The target is a bacterial plasmid maintenance system antidote protein of the XRE family.

Target sequence: MKSKSSTTTKRAKRLAPLHPGEMLREEFMVPLGLSANAVALAVRVPTTRITEILNGRRGITADTALRLARLFRMTPEYWMGLQIDYDLDVAMDQIEEDIDRDIHPLPIDEATGSLKAA

Its binding site combines helices and loops. Leu15, Leu18, Met23, Met74, Tyr78, Leu82 and Ile84 offer a largely nonpolar surface, alongside the acidic Glu22, Glu26, Glu27, Glu77, Asp85 and Asp89.

The starting design is a 74-residue minibinder: MEGLTPEELNKILEEFVEKNPDDVKKTLEKVRKYMREFMKIATFKNYGLLRVLLKFYKMLFQEYREEEAKKKKQ

Here is the predicted structure of the unmutated complex.
């Protein structure tokens, strides 16, 4: 008998993925009254880089994360973490079922917890 | 927020949501406060905290936006 139902938390995510641009807009720019042009000037990039991020058409690169971290007095890992969360969230919606079906984890050596060849 | 495990933070936020079921704005602001603390100390070692914060932020921000849309129709 199957002991427990498989989790469907990923399938039950009624939550849209959160693009880092939405975080930039809602939690930084709106409260501070900053336009895309103002941010771009402050971090020394073309305005189109910022507007594309805000529109969800461009991700946060390490270069952008470093610049935003300096401007907003924070760590760049925050921005890179938002990008990681978004990329995995989007990808899981698209390919998780195929991965679970088609890819077989390597076995574990029970004594050491290390991976071993099948 | 230093010293919290992801499991401890999740429990704190779950309890706060349960105690304030009708006040989405208050609950969202609690999450924002933790996020503002976290953004200054974020590393990949403590990434689990970010995942907890984003779980609650996504849920509460969506609810907040839905409530604001209803007010505009009134």
């Amino acid at each position: 008998m199957k002991s427990k139902s498989s989790t469907t938390t990923k399938r039950a995510k009624r939550l849209a993925p959160l693009h880092p641009g939405e975080m930039l807009r809602e939690e930084f720019m709106v409260p501070l009254g900053l336009s895309a042009n103002a941010v771009a000037l402050a971090v020394r990039v073309p305005t189109t880089r910022i507007t594309e991020i805000l529109n969800g058409r461009r991700g946060i690169t390490a270069d952008t994360a470093l610049r935003l971290a300096r401007l907003f007095r924070m760590t760049p890992e925050y921005w890179m973490g938002l990008q990681i969360d978004y990329d995995l969230d989007v990808a899981m919606d698209q390919i998780e079922e195929d991965i679970d079906r088609d890819i077989h984890p390597l076995p574990i050596d029970e004594a050491t917890g290390s991976l071993k060849a099948a | 927020m230093e010293g919290l495990t992801p499991e401890e933070l999740n429990k704190i936020l779950e309890e706060f949501v349960e105690k304030n079921p009708d006040d989405v704005k208050k609950t969202l602001e609690k999450v924002r406060k933790y996020m503002r603390e976290f953004m200054k100390i974020a590393t990949f070692k403590n990434y689990g905290l970010l995942r907890v914060l984003l779980k609650f932020y996504k849920m509460l921000f969506q609810e907040y936006r839905e409530e604001e849309a209803k007010k505009k129709k009134q």

It meets the target with helix 2, helix 3 and the loop between them. Each trial makes swaps in the running best binder, initially this design, and is compared with it. All structures and outcomes here are computational predictions, and none comes from an experiment.

What happens in trial 1, with p.Ile41Pro in helix 2 and p.Lys58Ser in helix 3?

Result: Predicted binding is greatly reduced, and no reliable pose emerges. Binder Lys58 lies against target Leu15 and Leu18 and forms salt bridges with Asp85 and Asp89, a double role that short, neutral serine is unlikely to fill. Ile41 only grazes target Thr75, but proline could distort its helix.

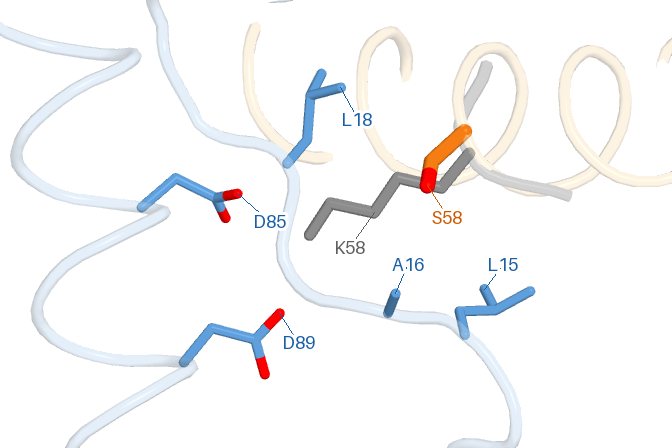
The p.Lys58Ser swap laid onto the earlier design's pose, with the old side chain gray, the new one orange, and target Leu15, Leu18, Asp85 and Asp89 blue. Only one of the repeated predictions is pictured each time, with dashes for its possible hydrogen bonds; the text follows the consensus of the predictions, so the two can differ.

How does trial 2 fare, combining p.Phe38His, p.Met39Arg, p.Lys55Leu and p.Lys58Arg?

Result: It ranks far worse and cannot be placed with confidence. Binder Phe38 and Met39 ordinarily rest on target Tyr78, with Met39 also reaching Phe28 and Met74. Histidine and arginine may suit that nonpolar patch poorly, though the helix 3 swaps near target Leu15 could also contribute.

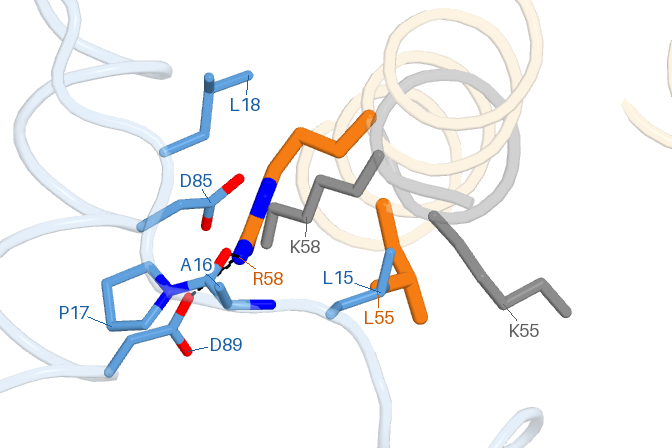
The p.Lys58Arg and p.Lys55Leu swaps with target Leu15, Leu18, Asp85 and Asp89.

What if trial 3 pairs p.Lys58Ser with p.Phe61Ile in helix 3?

Result: The modelled interface deteriorates. Ser58 loses the salt bridges and only brushes the target leucines, while Ile61 gives up packing against target Glu26. Binder Met59 also loses contact with target Leu15, suggesting that this stretch of helix loosens.

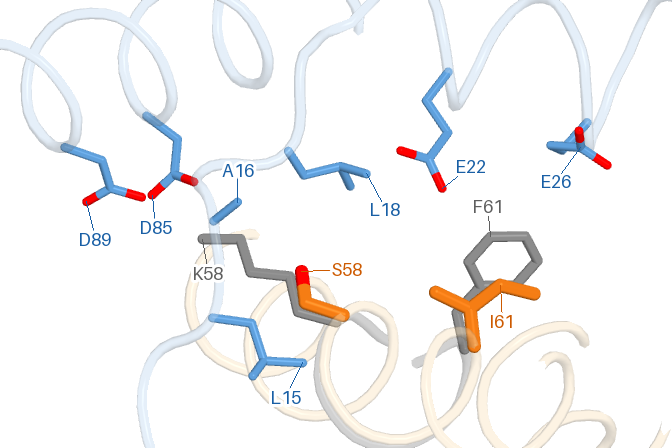
The p.Lys58Ser and p.Phe61Ile swaps with target Leu15, Leu18, Glu26, Asp85 and Asp89.

What do p.Tyr47Gln and p.Leu50Val, earlier in helix 3, do in trial 4?

Result: They make a much poorer predicted binder. Tyr47 and Leu50 both cover target Gly81, and Tyr47 also reaches target Ile84. Glutamine merely skims the surface, and valine makes no lasting contact. Since glycine has no side chain, the binder probably has to supply the bulk here.

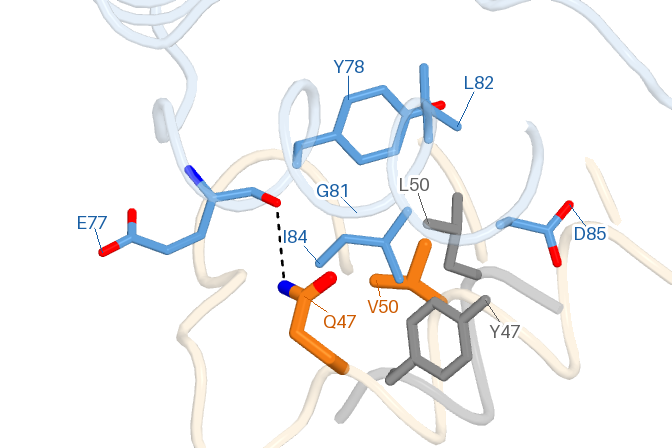
The p.Tyr47Gln and p.Leu50Val swaps with target Glu77, Tyr78, Gly81 and Ile84.

Where does trial 5 land with p.Met39Gly, p.Ile41Lys, p.Thr43Asn and p.Leu49Ile?

Result: The set is computed to be strongly unfavorable. Gly39 keeps a backbone hydrogen bond to target Thr75 but loses the packing against Phe28, Met74 and Tyr78. Glycine may also destabilize helix 2. The other positions have little or no target contact before or after, so position 39 is a plausible but unproven cause.

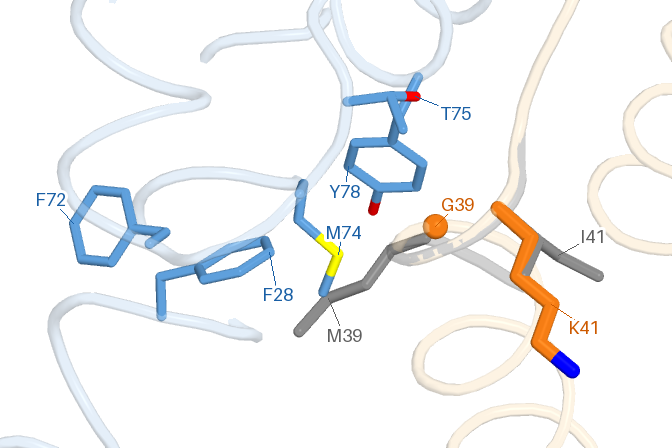
The p.Met39Gly and p.Ile41Lys swaps with target Phe28, Met74, Thr75 and Tyr78.

How does helix 3 respond to p.Lys58Arg and p.Arg65Ile in trial 6?

Result: Predicted binding is sharply reduced. Arg58 still meets the target leucines and Asp89 but loses the bridge to Asp85, so equal charge does not guarantee equal contacts. Ile65 drops a faint contact with target Glu26 and removes a positive charge near an acidic patch, which may matter too.

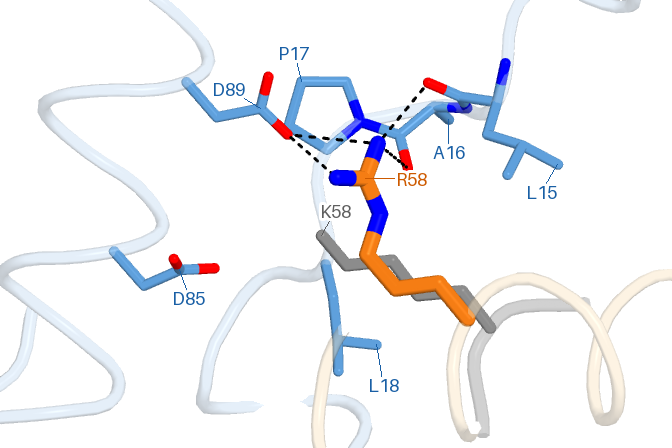
The p.Lys58Arg swap with target Leu15, Leu18, Asp85 and Asp89.

What comes of p.Lys40Arg, p.Ile41Asp, p.Phe44Gln and p.Arg65Ile in trial 7?

Result: This design ranks far worse, with no dependable pose. Of the original residues, only loop Phe44 makes substantial contact, against target Glu77 and Met80. Replacing its ring could be costly, as could making the binder more negative opposite an acidic site.

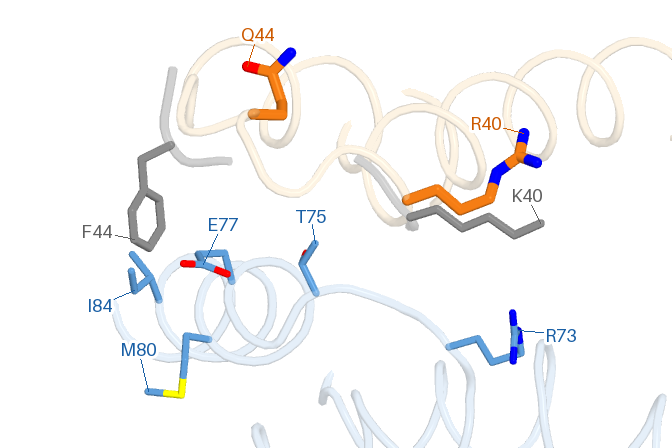
The p.Lys40Arg and p.Phe44Gln swaps with target Arg73, Thr75, Glu77 and Met80.

What about trial 8, which alters two helix 3 aromatics through p.Tyr57Phe and p.Phe61Val?

Result: The pair is computed to be highly unfavorable, leaving the pose uncertain. Binder Tyr57 sits against target Leu18, Met23 and Glu27 and hydrogen-bonds to Glu27. Phenylalanine lacks the hydroxyl that probably makes this bond, while valine may fall short of target Glu26, where Phe61 rests.

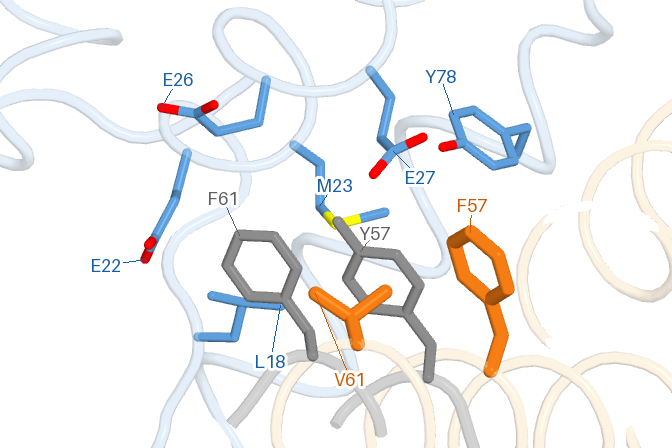
The p.Tyr57Phe and p.Phe61Val swaps with target Leu18, Met23, Glu26 and Glu27.

How do p.Phe38Tyr, p.Ile41Met, p.Leu50Ile and p.Tyr57Phe add up in trial 9?

Result: They give a far poorer predicted binder that cannot be reliably positioned. Each swap is chemically modest, yet together they alter side chains facing target Tyr78, Gly81 and Glu27. The Tyr57 hydroxyl is again missing, which hints at its value without isolating it.

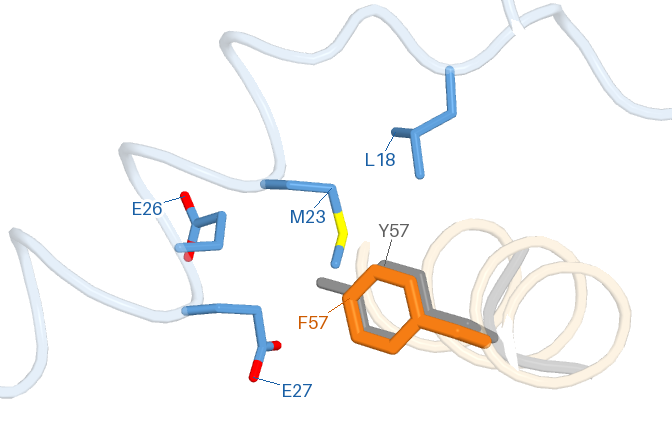
The p.Tyr57Phe swap with target Leu18, Met23, Glu26 and Glu27.

What follows from p.Arg36Met, p.Phe38Val, p.Phe44Asn and p.Tyr47Trp in trial 10?

Result: Predicted binding is greatly reduced, and the pose is unresolved. Binder Arg36 has no stable partner, but the three aromatics cover the target helix from Glu77 to Ile84. Shrinking two and enlarging the third may spoil that fit.

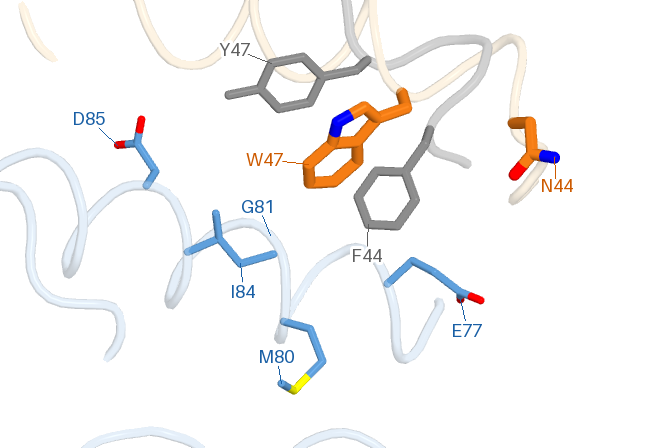
The p.Tyr47Trp and p.Phe44Asn swaps with target Glu77, Met80, Gly81 and Ile84.

What happens in trial 11, with p.Thr43Ser in the loop and p.Phe61Leu in helix 3?

Result: Predicted binding is improved, and both swaps enter the running best. Ser43 grazes target Glu77 just as threonine does, while Leu61 trades packing against target Glu26 for a light touch on Glu22. These contacts do not explain the gain.

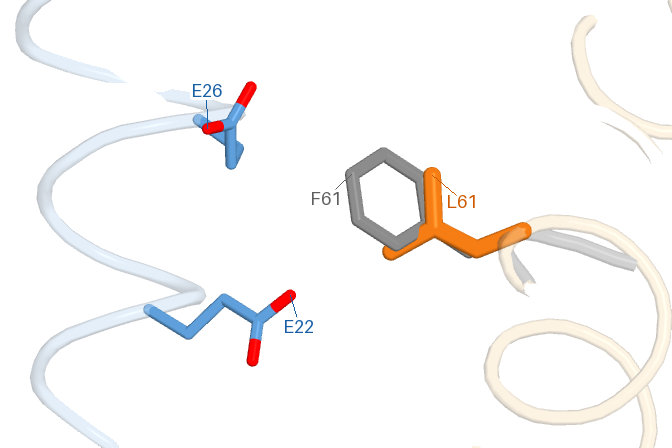
The p.Phe61Leu swap with target Glu22 and Glu26.

How does this running best take p.Met39Glu and p.Tyr47Ile in trial 12?

Result: The variant ranks worse. Glu39 keeps methionine's packing partners but loses some backbone hydrogen bonding to target Thr75, and Ile47 still covers target Gly81. Salt bridges appear from binder Arg36 to target Glu27 and from binder Arg51 to target Asp85. The cost of placing a charge in a nonpolar patch, or of losing the tyrosine ring, may outweigh them.

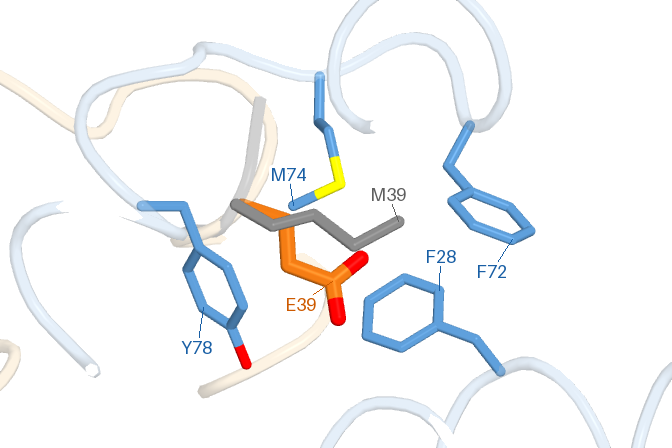
The p.Met39Glu swap with target Phe28, Met74 and Tyr78.

What if trial 13 replaces two helix 2 methionines through p.Met35Leu and p.Met39Ala?

Result: Predicted binding is essentially unchanged, and the running best stays. Leu35 takes over the contact with target Met23. Ala39 no longer reaches target Phe28 but still meets Met74 and Tyr78 and bonds to the Thr75 backbone, so a long side chain seems dispensable here.

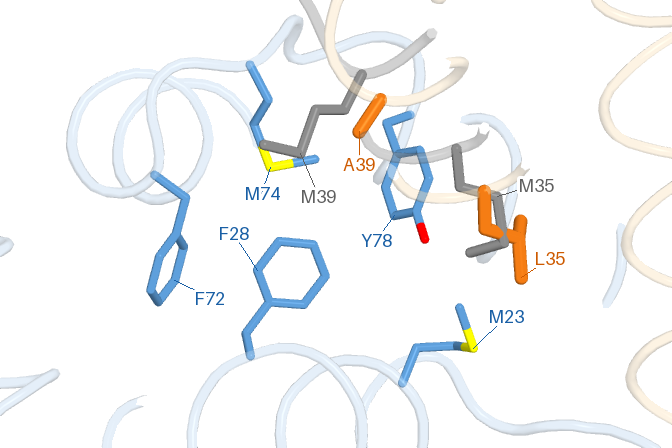
The p.Met39Ala and p.Met35Leu swaps with target Met23, Phe28, Met74 and Tyr78.

Where do p.Arg32His, p.Ser43Lys, p.Leu54Phe and p.Arg65Tyr lead in trial 14?

Result: The design is a much poorer predicted binder, without a trustworthy pose. In the running best, Arg32 forms a salt bridge with target Glu27, and Arg65 with target Glu22 and Glu26. Neither replacement is likely to preserve these. Phenylalanine may also crowd the space that Leu54 fills against target Leu82 and Asp85.

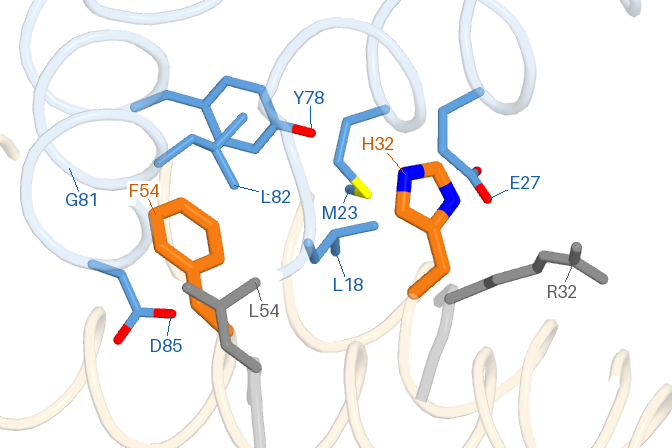
The p.Leu54Phe and p.Arg32His swaps with target Glu27, Leu82 and Asp85.

What do p.Met39Gln and p.Tyr47Met bring in trial 15?

Result: The design ranks about the same, and neither swap is kept. Gln39 preserves methionine's packing and adds a hydrogen bond to target Tyr78, while Met47 leans on target Glu77 instead of Gly81. Neutral glutamine may suit position 39 better than glutamate, although the accompanying swaps differ.

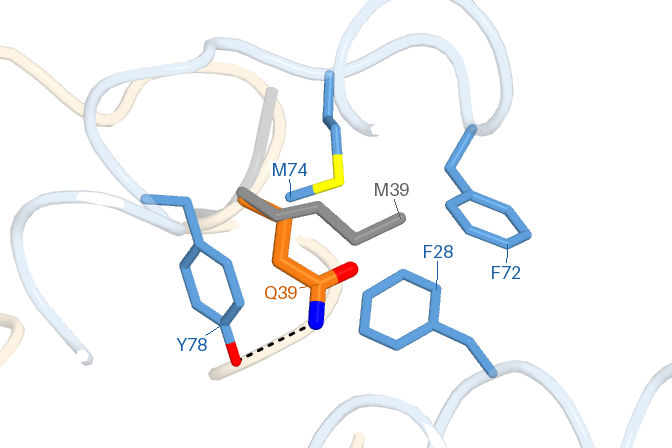
The p.Met39Gln swap with target Phe28, Met74 and Tyr78.

How does trial 16 fare with p.Ala42Ser in the loop and p.Glu63Asp in helix 3?

Result: The modelled interface deteriorates severely. Ser42 gains a hydrogen bond to target Thr75 but stops packing against Glu77, and binder Met39 loses its backbone-to-backbone bond with that threonine. Position 63 makes no lasting target contact either way. The added hydroxyl may therefore disturb a close backbone fit.

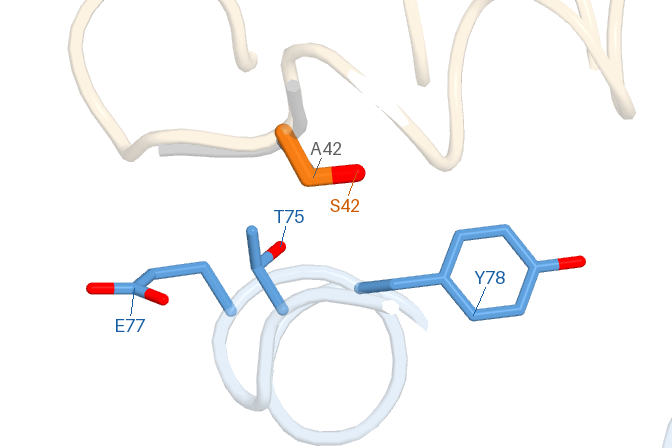
The p.Ala42Ser swap with target Thr75, Glu77 and Tyr78.

What comes of p.Met35Leu, p.Phe38Leu, p.Met39Ala and p.Phe44Pro in trial 17?

Result: The combination is computed to be favorable, and all four swaps join the running best. Ala39 retains packing against target Met74 and Tyr78 and the backbone bonds to Thr75. Leu35 and Leu38 touch the target more lightly than their predecessors, and Pro44 skims target Glu77, as Phe44 does by this stage. The contacts offer no clear reason for the gain. Since the swaps at 35 and 39 are neutral together in trial 13, Leu38 or Pro44 probably contributes, perhaps through proline stiffening the loop.

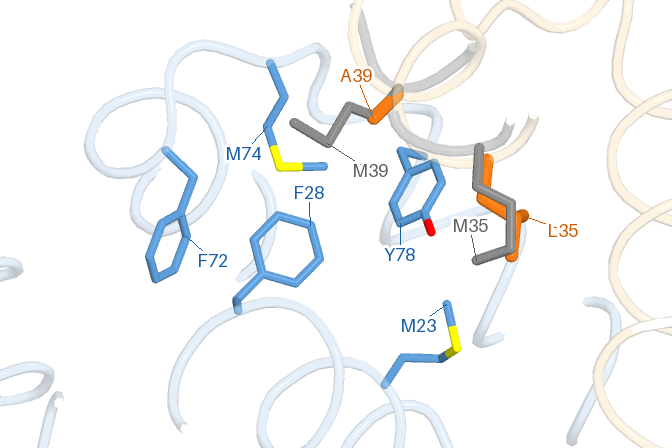
The p.Met39Ala and p.Met35Leu swaps with target Met23, Met74 and Tyr78.

What is the effect of p.Lys33Glu in helix 2 and p.Lys70Arg in helix 3 in trial 18?

Result: Predicted binding holds about level, and the swaps are not carried forward. Neither position engages the target steadily before or after, which may explain why even a charge reversal is tolerated.

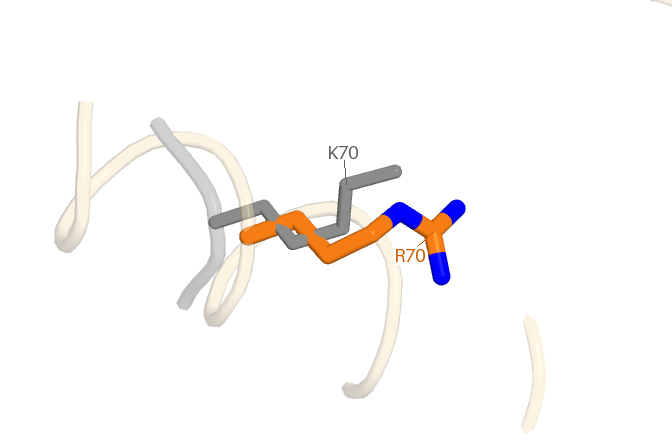
The p.Lys70Arg swap, with no target residue near enough to be drawn.

What if trial 19 pairs p.Arg32Asn with p.Tyr47Met?

Result: Predicted binding is reduced. Asn32 loses the salt bridge to target Glu27, and binder Tyr57 stops packing against that glutamate. Met47 gives up tyrosine's contacts with target Gly81, Ile84 and the Asp85 backbone, settling on Glu77 along with binder Pro44. Because Met47 is tolerated in trial 15, the lost arginine is the likelier cause, though the surrounding sequence differs.

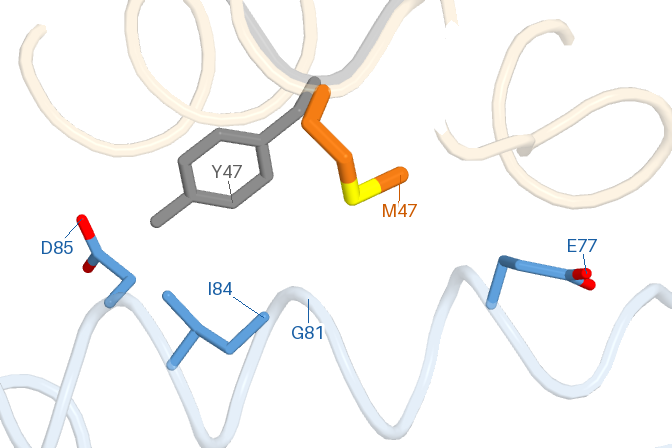
The p.Tyr47Met swap with target Glu77, Gly81, Ile84 and Asp85.

The best design overall comes from trial 17 and carries p.Met35Leu, p.Phe38Leu, p.Met39Ala, p.Thr43Ser, p.Phe44Pro and p.Phe61Leu. It ranks better than the start, and its interface is modelled with confidence.

Final sequence: MEGLTPEELNKILEEFVEKNPDDVKKTLEKVRKYLRELAKIASPKNYGLLRVLLKFYKMLLQEYREEEAKKKKQ

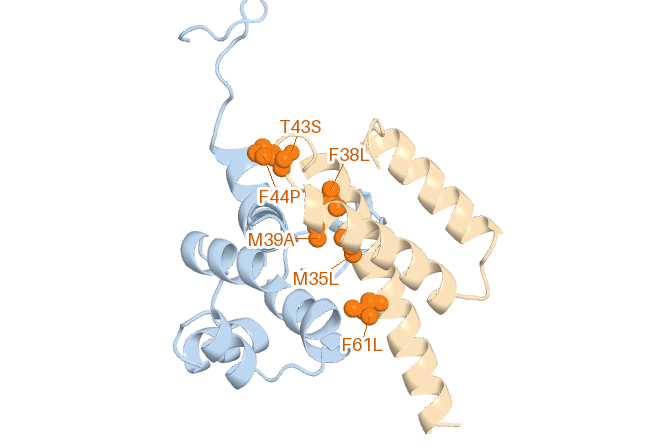
The whole final complex, with the target pale blue, the binder pale orange and side chains that differ from the start as orange spheres.

What, then, does this target want from a binder? With the caution that every trial changes several residues, the predictions favor a nonpolar core flanked by positive charges. In the core, binder Tyr47, Leu50 and Leu54 cover the target helix around Gly81 and Leu82, while binder Tyr57 lies on target Leu18 and Met23 and hydrogen-bonds to Glu27. Around it, binder Arg32 pairs with target Glu27, Arg51 with target Asp85, Lys58 with target Asp85 and Asp89, and Arg65 with target Glu22 and Glu26.

Near target Thr75, the predictions favor close backbone hydrogen bonding from binder positions 39 and 42. Alanine serves at both, and position 39 also accommodates methionine or glutamine. The binder's phenylalanines at 38, 44 and 61 can give way to leucine, proline and leucine, respectively.

The predictions disfavor combinations that strip the interface of positive charge, replace Lys58 even with arginine, remove the Tyr57 hydroxyl, or put glycine or a charged residue at 39. They also caution against serine at 42, where a new hydrogen bond may come at the price of the backbone fit beside it.